# Side-chain swaps in a nanobody against a Peptidase A2 domain-containing protein

A proline is an unusual thing to find in a β-strand, since its ring leaves the backbone without an NH to donate to a hydrogen bond. One sits in the site studied here, a patch of strand, loop and helix on a Peptidase A2 domain-containing protein from Glomeromycetes. The binder is a nanobody (VHH) of 118 residues. All structures and outcomes here are computed, and none has been confirmed by experiment.

Target sequence, possibly a single domain of the protein: MKSFSCKINKVPVTVILDSGANCNVIGDEVVNGVGLKIDDTSDTEIYNPSKFDILGVIREIEISILSQGPKWKQVKITDIFVSNQSQLKFVLVLGQPWFQENAMKVDFPNKTLTLLDGTNISLVIGPGIPPPTQLNQ

Starting nanobody: QVQLVESGGGLVRPGGSLRLSCAASGSLDGVEVMGWYRQAPGKQRELVARIDDDDELEYADSVKGRFTISRDNAKNAVYLQMNSLKPEDTAVYYCNAVLDEELIVFYWGQGTQVTVSS

The two are predicted to dock like this:
Amino acid sequence: MKSFSCKINKVPVTVILDSGANCNVIGDEVVNGVGLKIDDTSDTEIYNPSKFDILGVIREIEISILSQGPKWKQVKITDIFVSNQSQLKFVLVLGQPWFQENAMKVDFPNKTLTLLDGTNISLVIGPGIPPPTQLNQ
Amino acid sequence: QVQLVESGGGLVRPGGSLRLSCAASGSLDGVEVMGWYRQAPGKQRELVARIDDDDELEYADSVKGRFTISRDNAKNAVYLQMNSLKPEDTAVYYCNAVLDEELIVFYWGQGTQVTVSS
């Protein structure tokens, strides 16, 4: 499992990278703990590709990541589904939509994610939280 | 595991003051942020004030100048001094702690009611 720490509204949050996931997911404890608001989707249809119910959608957030430089890099994440699944409640999961827009490569030997703009982010590789396979079935 | 227990809530008239206390039991090793959030009926929980491990402070705009967060590391406690209270401050107030425990984990107290009314 590949992860790194970011900040949302200056609060640290664990980010899980899952290129196999069909969507971005944020745990409800993170939403509450960083002070995010779930967006009103009454006038918008948003497809839910997961196999589980969601509490709602956050259309856009900005996260801050400390790059290897070191420099703080601001990154926007769109269409984030809010989950109360116990294995996801404390994390932000970046799925395939985020990878397609932002990631150039993942370098396992050097434990590095390189963004399209060349920004390098250090990764933690470990057993951690089980992969969110429920999102792809 | 960390347990958080709030106290000091109650009923107060507009313009009054309250001091909320949050006592932590268990280890705070790895604590990154502690703070106070509130939730009024029918609303989402919102930030009131927080303090990080470098003593950097953040307040919601609606409470700036009226509320003060502080901590006492010797007592393992965080406080919220609330002055010039308004009916809009009526809510359940929750203590929060954010710890780095192999991954970032959020702890919450059970909440204490603050009611501001005539």

Residues are numbered sequentially along each chain, without an antibody numbering scheme. Every swap is made in the nanobody, and each trial is built on and compared with the running best. At first that is the starting design, which the modelling cannot place reliably on the target.

## Trial 1: Leu103→Ile

If Leu103→Ile is introduced in CDR3, does predicted binding go down?

Prediction: No, it goes up.

The complex now takes a defined arrangement, with Ile103 against target Thr14 and Ile129. Isoleucine branches closer to the backbone than leucine and favors extended conformations, which may suit a position beside a target strand. With no reliable starting structure, however, the old and new contacts cannot be compared. This variant becomes the running best.

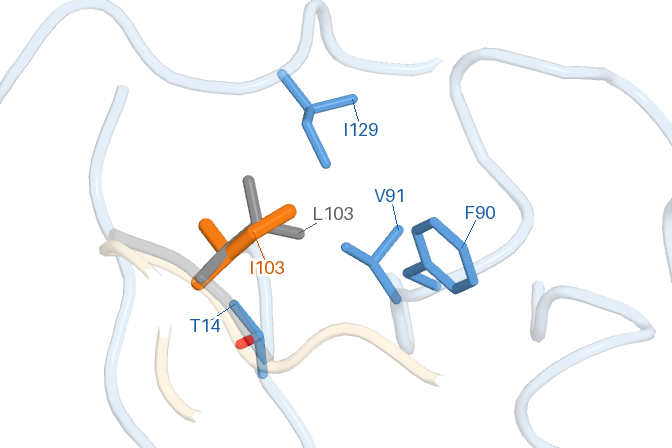
Leu103→Ile is shown near target Thr14 and Ile129, with the old side chain in gray, the new one in orange and the target's residues in blue. Dashes in these pictures mark polar contacts in a single prediction; only those that persist from model to model count as bonds in the text.

## Trial 2: Asp52→Phe/Glu56→Asp/Phe106→Tyr

Does Asp52→Phe/Glu56→Asp/Phe106→Tyr make a better or a worse binder?

Prediction: A better binder.

In CDR2, neither Asp52 nor Glu56 has a consistent partner. Their replacements both engage target Lys10, Phe52 by packing and Asp56 through a salt bridge. Lysine suits such a pairing because it carries its positive charge at the end of a hydrocarbon chain.

In CDR3, Phe106 lies against target Val11, Val30, Gly33 and Phe90. Tyr106 trades Val11 for Glu29 and adds a hydrogen bond to the backbone of target Pro12. Elsewhere, binder Gln44 meets target Lys37, while binder Arg50 leaves target Val11. This trial cannot apportion credit among the swaps, and all three are carried forward.

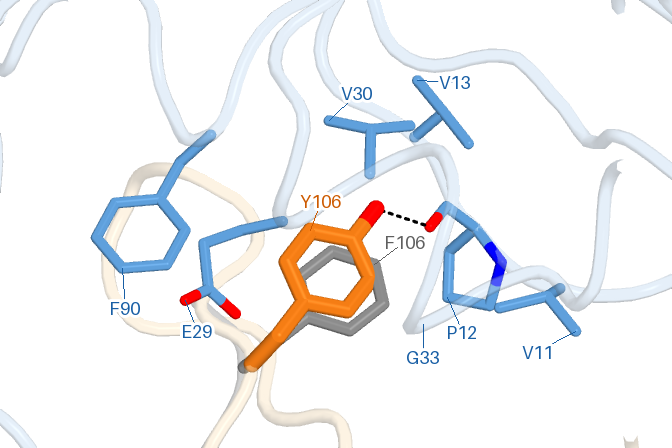
Phe106→Tyr is shown among target Val11, Pro12, Glu29, Val30, Gly33 and Phe90.

## Trial 3: Tyr106→Asn

What effect does Tyr106→Asn have on predicted affinity?

Prediction: Affinity decreases sharply.

Tyr106 spans the site, bonding to the target's strand at Pro12 while resting on its helix at Glu29, Val30 and Gly33. With asparagine, the nanobody can no longer be placed with confidence. Asparagine can form hydrogen bonds, but it probably lacks the reach and the broad ring surface needed here. Tyr106 stays.

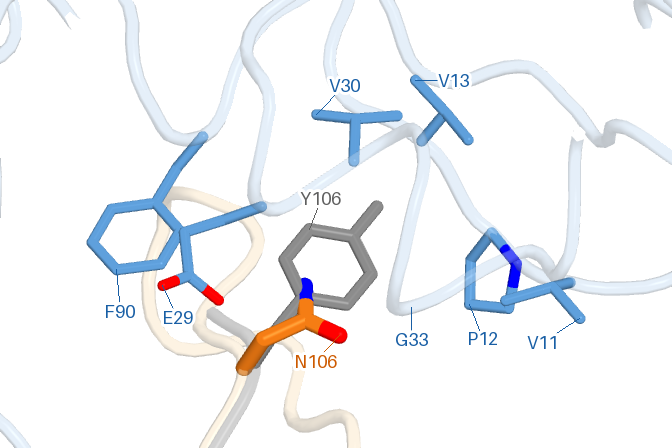
Tyr106→Asn is laid onto the earlier design's pose, near target Pro12, Glu29, Val30, Gly33 and Phe90.

## Trial 4: Tyr106→Arg

With Tyr106→Arg, does predicted binding fall?

Prediction: Yes, it drops steeply.

Again no dependable structure emerges. Arginine has the length that asparagine lacks, and target Glu29 is nearby, but the surface formed by target Val30, Gly33 and Phe90 is largely nonpolar. A flexible, charged side chain seems a poor substitute for a ring there. The running best is unchanged.

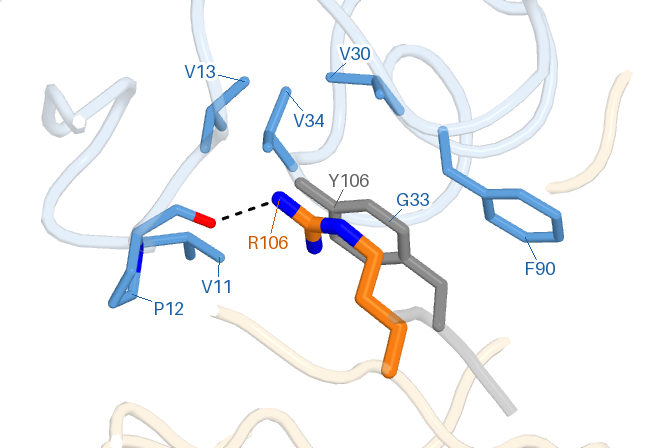
Tyr106→Arg is shown near target Val11, Pro12, Val30, Gly33 and Phe90.

## Trial 5: Ile104→Val

Is the nanobody a better or a worse binder after Ile104→Val?

Prediction: A better one.

In CDR3, both side chains pack against target Pro12 and Val13, and both versions keep a backbone hydrogen bond to target Thr14. The differences lie elsewhere. Binder Glu32 gains a salt bridge with target Lys7 and binder Asp100 meets target Pro12, while binder Gln44 loses target Lys37. Removing a methyl group may let the loop settle differently against the strand, though the contacts at position 104 do not explain the gain. Val104 is kept.

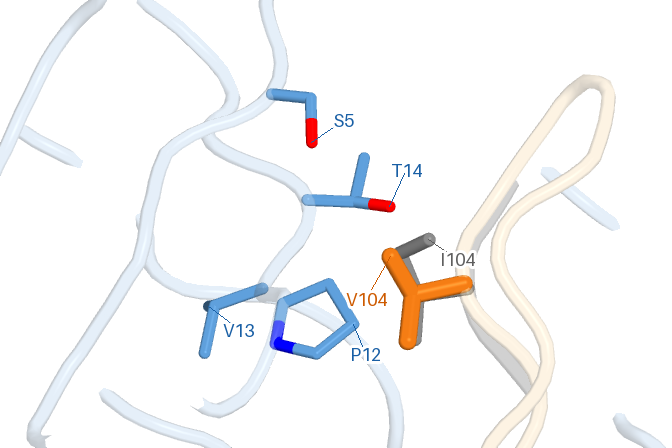
Ile104→Val is shown beside target Pro12, Val13 and Thr14.

## Trial 6: Asp100→Glu

How does predicted affinity respond to Asp100→Glu?

Prediction: Affinity increases.

Asp100, in CDR3, hydrogen-bonds to target Ser5 and touches target Pro12. Glu100 keeps the bond and gives up the proline contact. Its extra methylene might allow a more relaxed approach to the serine, but no new contact accounts for the improvement. Glu100 joins the running best.

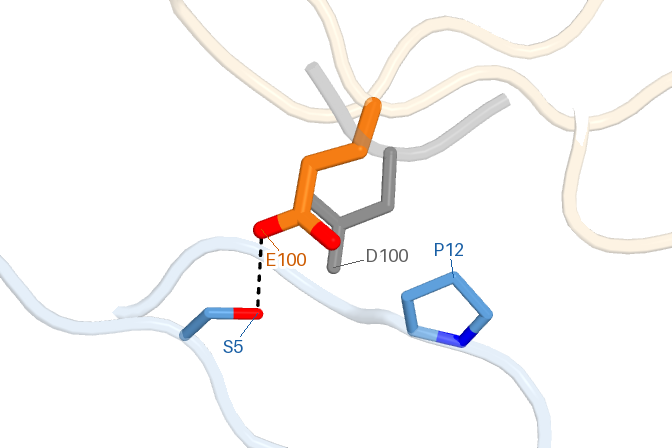
Asp100→Glu is shown with target Ser5 and Pro12.

## Trial 7: Val33→Ile

If Val33→Ile is introduced in CDR1, does predicted binding go down?

Prediction: Yes, it drops.

Binder Val33 only grazes target Val11 and Pro12. Ile33 makes fuller contact with Val11, and binder Tyr106 picks up target Glu29, a contact that comes and goes between models. These changes look favorable and leave the decline unexplained. Added contact does not guarantee a better design, and Val33 stays.

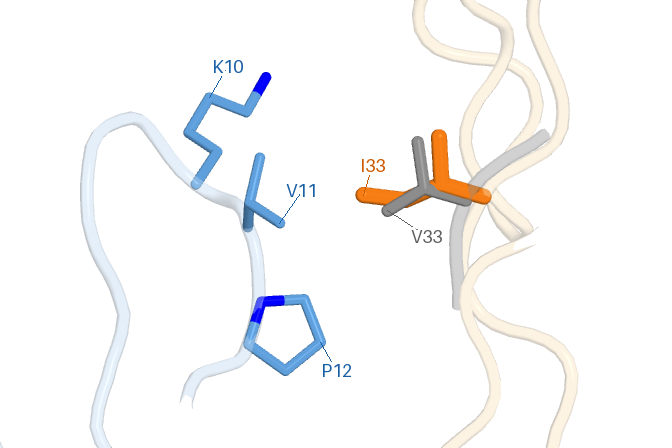
Val33→Ile is shown near target Lys10, Val11 and Pro12.

## Trial 8: Tyr106→Phe

Would Tyr106→Phe give a better or a worse binder?

Prediction: A worse binder.

Phenylalanine keeps the packing on target Val30 and Gly33 and adds target Val11 and Phe90, which binder Val105 now touches too. What disappears is the hydrogen bond to the backbone of target Pro12.

This swap reverses one part of trial 2 and isolates the tyrosine hydroxyl, whose bond appears to be worth more than the extra nonpolar contact. The loss is smaller than with asparagine or arginine, suggesting that the ring does much of the work and the hydroxyl adds to it. Tyr106 is retained.

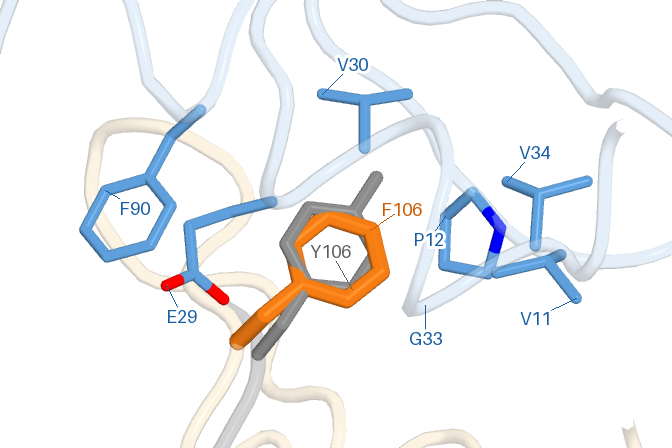
Tyr106→Phe is shown among target Val11, Pro12, Val30, Gly33 and Phe90.

## Trial 9: Glu32→Met/Arg50→Glu/Tyr106→Trp

What does Glu32→Met/Arg50→Glu/Tyr106→Trp do to predicted affinity?

Prediction: Affinity decreases greatly.

In the running best, Glu32 of CDR1 lies against target Pro12, Arg50 of CDR2 hydrogen-bonds to the backbone of target Val34, and Tyr106 links strand to helix. The variant has no trustworthy placement. Methionine removes a charge, glutamate cannot donate a hydrogen bond as arginine does, and tryptophan is bulkier than tyrosine and lacks its hydroxyl. Any of these could contribute, so none can be singled out. All three swaps are discarded.

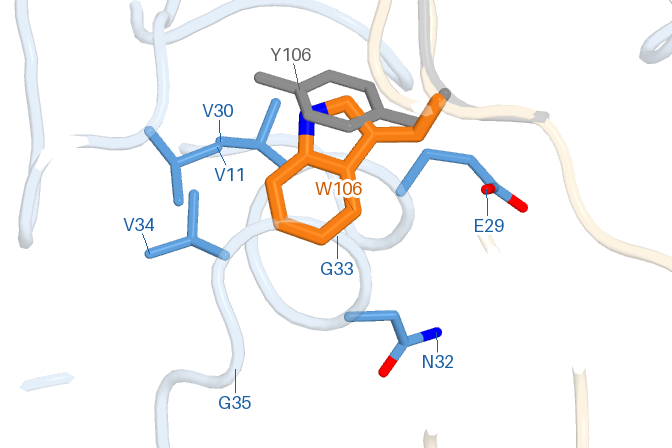
Tyr106→Trp is laid onto the earlier design's pose, near target Val11, Glu29, Val30 and Gly33.

## Trial 10: Glu58→Gln

Does predicted binding go down with Glu58→Gln?

Prediction: No, it goes up.

Glu58, in CDR2, merely brushes target Asn9, whereas Gln58 hydrogen-bonds to that residue's backbone. Binder Arg50 and Phe52 also gain contact with target Val11. Glutamine has nearly the shape of glutamate, but its neutral amide can donate a hydrogen bond as well as accept one, which probably suits the exposed backbone of this loop. Gln58 is carried forward.

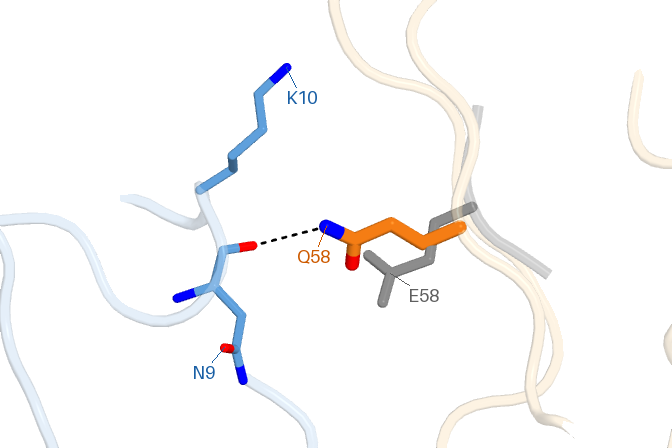
Glu58→Gln is shown beside target Asn9 and Lys10.

## Trial 11: Phe52→Tyr

Does Phe52→Tyr leave a better or a worse binder?

Prediction: A worse binder.

Phe52 rests on target Lys10 and Val11. Tyr52 keeps Lys10, loses Val11 and hydrogen-bonds to the backbone of target Asn9, while binder Gln58 loses its own bond there. Binder Val33 gains target Val11, but binder Trp108 comes away from target Gly33. The new hydroxyl seems to compete for a partner that is already satisfied, at some cost in packing. Phe52 stays.

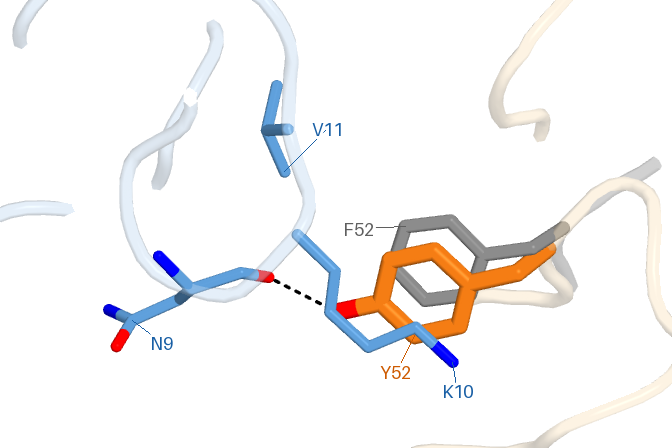
Phe52→Tyr is shown with target Asn9, Lys10 and Val11.

## Trial 12: Phe52→Glu

How does Phe52→Glu affect predicted affinity?

Prediction: Affinity decreases sharply.

An acid might seem a natural match for the nearby lysines, yet Glu52 only skims target Lys7, and the packing on target Lys10 and Val11 is gone. The salt bridges from binder Glu32 to target Lys7 and from binder Asp54 to target Lys10 also break, although binder Arg50 gains a bond to the backbone of target Asn9. The ring probably helps hold this region in place, and another negative charge among the binder's acids may add repulsion. The swap is dropped.

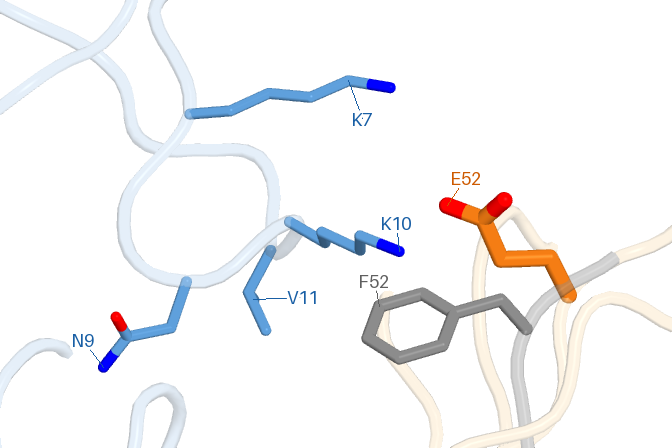
Phe52→Glu is shown near target Lys7, Asn9, Lys10 and Val11.

## Trial 13: Phe52→Thr/Val98→Phe/Tyr106→Phe

If Phe52→Thr/Val98→Phe/Tyr106→Phe is introduced, does predicted binding go down?

Prediction: Yes, by a large margin.

The modelling finds no convincing arrangement. The swaps remove the ring that covers target Lys10 and Val11, enlarge the CDR3 valine that sits on target Val11 and Pro12, and delete the hydroxyl that bonds to the Pro12 backbone. Tyr106→Phe alone costs less in trial 8, so the other swaps probably add to the damage, in unknown shares. None is kept.

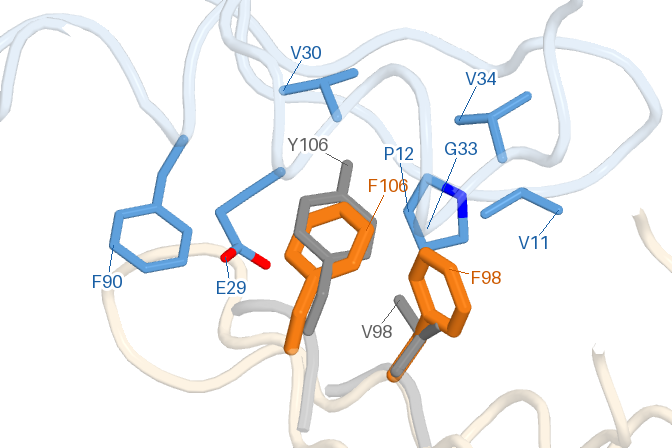
Tyr106→Phe and Val98→Phe are laid onto the earlier design's pose, near target Val11, Pro12, Val30, Gly33 and Phe90.

## Trial 14: Glu100→Arg

Is the binder better or worse with Glu100→Arg?

Prediction: Neither; it stays comparable.

Arg100 preserves the hydrogen bond to target Ser5. It also brings a positive charge close to target Lys7, and binder Glu32 loses its salt bridge to that lysine, yet the outcome hardly moves. Since glutamate and arginine both fare well where the shorter aspartate does less well, reach may matter more than charge here. Glu100 remains in the running best.

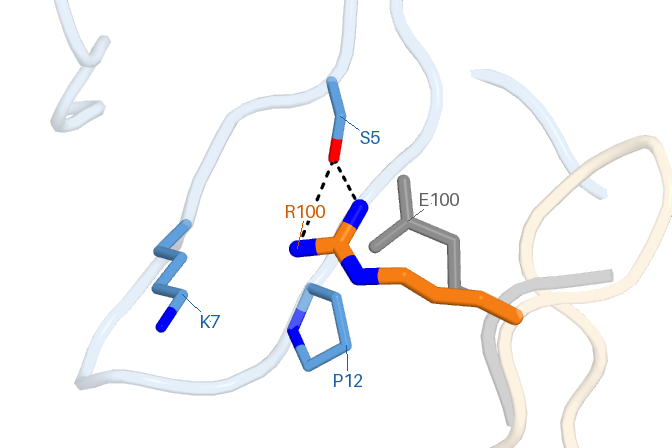
Glu100→Arg is shown with target Ser5, Lys7 and Pro12.

## Trial 15: Val98→Trp

What is the effect of Val98→Trp on predicted affinity?

Prediction: Affinity decreases greatly.

Val98 fits against target Val11 and Pro12, and with tryptophan the nanobody has no well-defined position on the target. The likely reason is that a large ring cannot fit this close to the strand. That reading also agrees with trial 13, although Phe98 is not tested alone. Val98 stays.

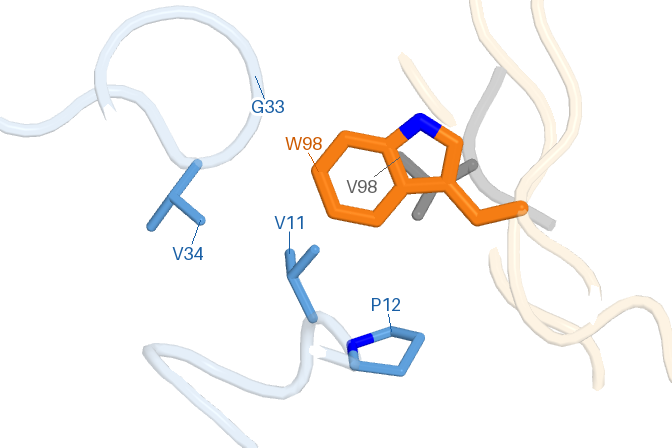
Val98→Trp is shown near target Val11, Pro12, Gly33 and Val34.

## The best design

The overall best is the design from trial 10, carrying Asp52→Phe/Glu56→Asp/Glu58→Gln/Asp100→Glu/Leu103→Ile/Ile104→Val/Phe106→Tyr. It is predicted to bind far better than the start, and its interface is modelled with confidence.

Final nanobody: QVQLVESGGGLVRPGGSLRLSCAASGSLDGVEVMGWYRQAPGKQRELVARIFDDDDLQYADSVKGRFTISRDNAKNAVYLQMNSLKPEDTAVYYCNAVLEEEIVVYYWGQGTQVTVSS

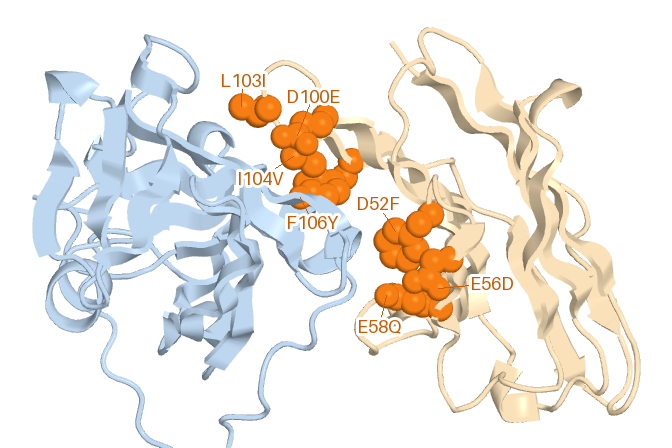
The whole final complex is shown with the target in pale blue, the binder in pale orange and the side chains that differ from the start as orange spheres.

## What this target wants from a binder

Along the target strand from Val11 to Thr14, the predictions favor compact, branched, nonpolar side chains: binder Val98, Ile103 and Val104, the last also bonding through its backbone. Between that strand and the helix they favor tyrosine at binder position 106, with its ring on target Glu29, Val30 and Gly33 and a hydrogen bond to the Pro12 backbone.

At the target's Asn9–Lys10 loop, they favor phenylalanine at binder position 52 and a neutral amide at 58, with binder Asp54 and Asp56 pairing with Lys10. Nearby, binder Glu32 pairs with target Lys7, and binder position 100 accepts a long polar side chain of either charge to reach target Ser5.

Binder Arg50 and the framework residues Tyr37, Gln44 and Trp108 complete the modelled interface along the target's helix and the loop after it, largely through hydrogen bonds. None of them is varied alone, so their importance is untested.

The predictions weigh most heavily against asparagine or arginine at binder position 106, an acid at 52 and tryptophan at 98. They also disfavor removing the hydroxyl at 106, adding one at 52 and enlarging Val33 to isoleucine.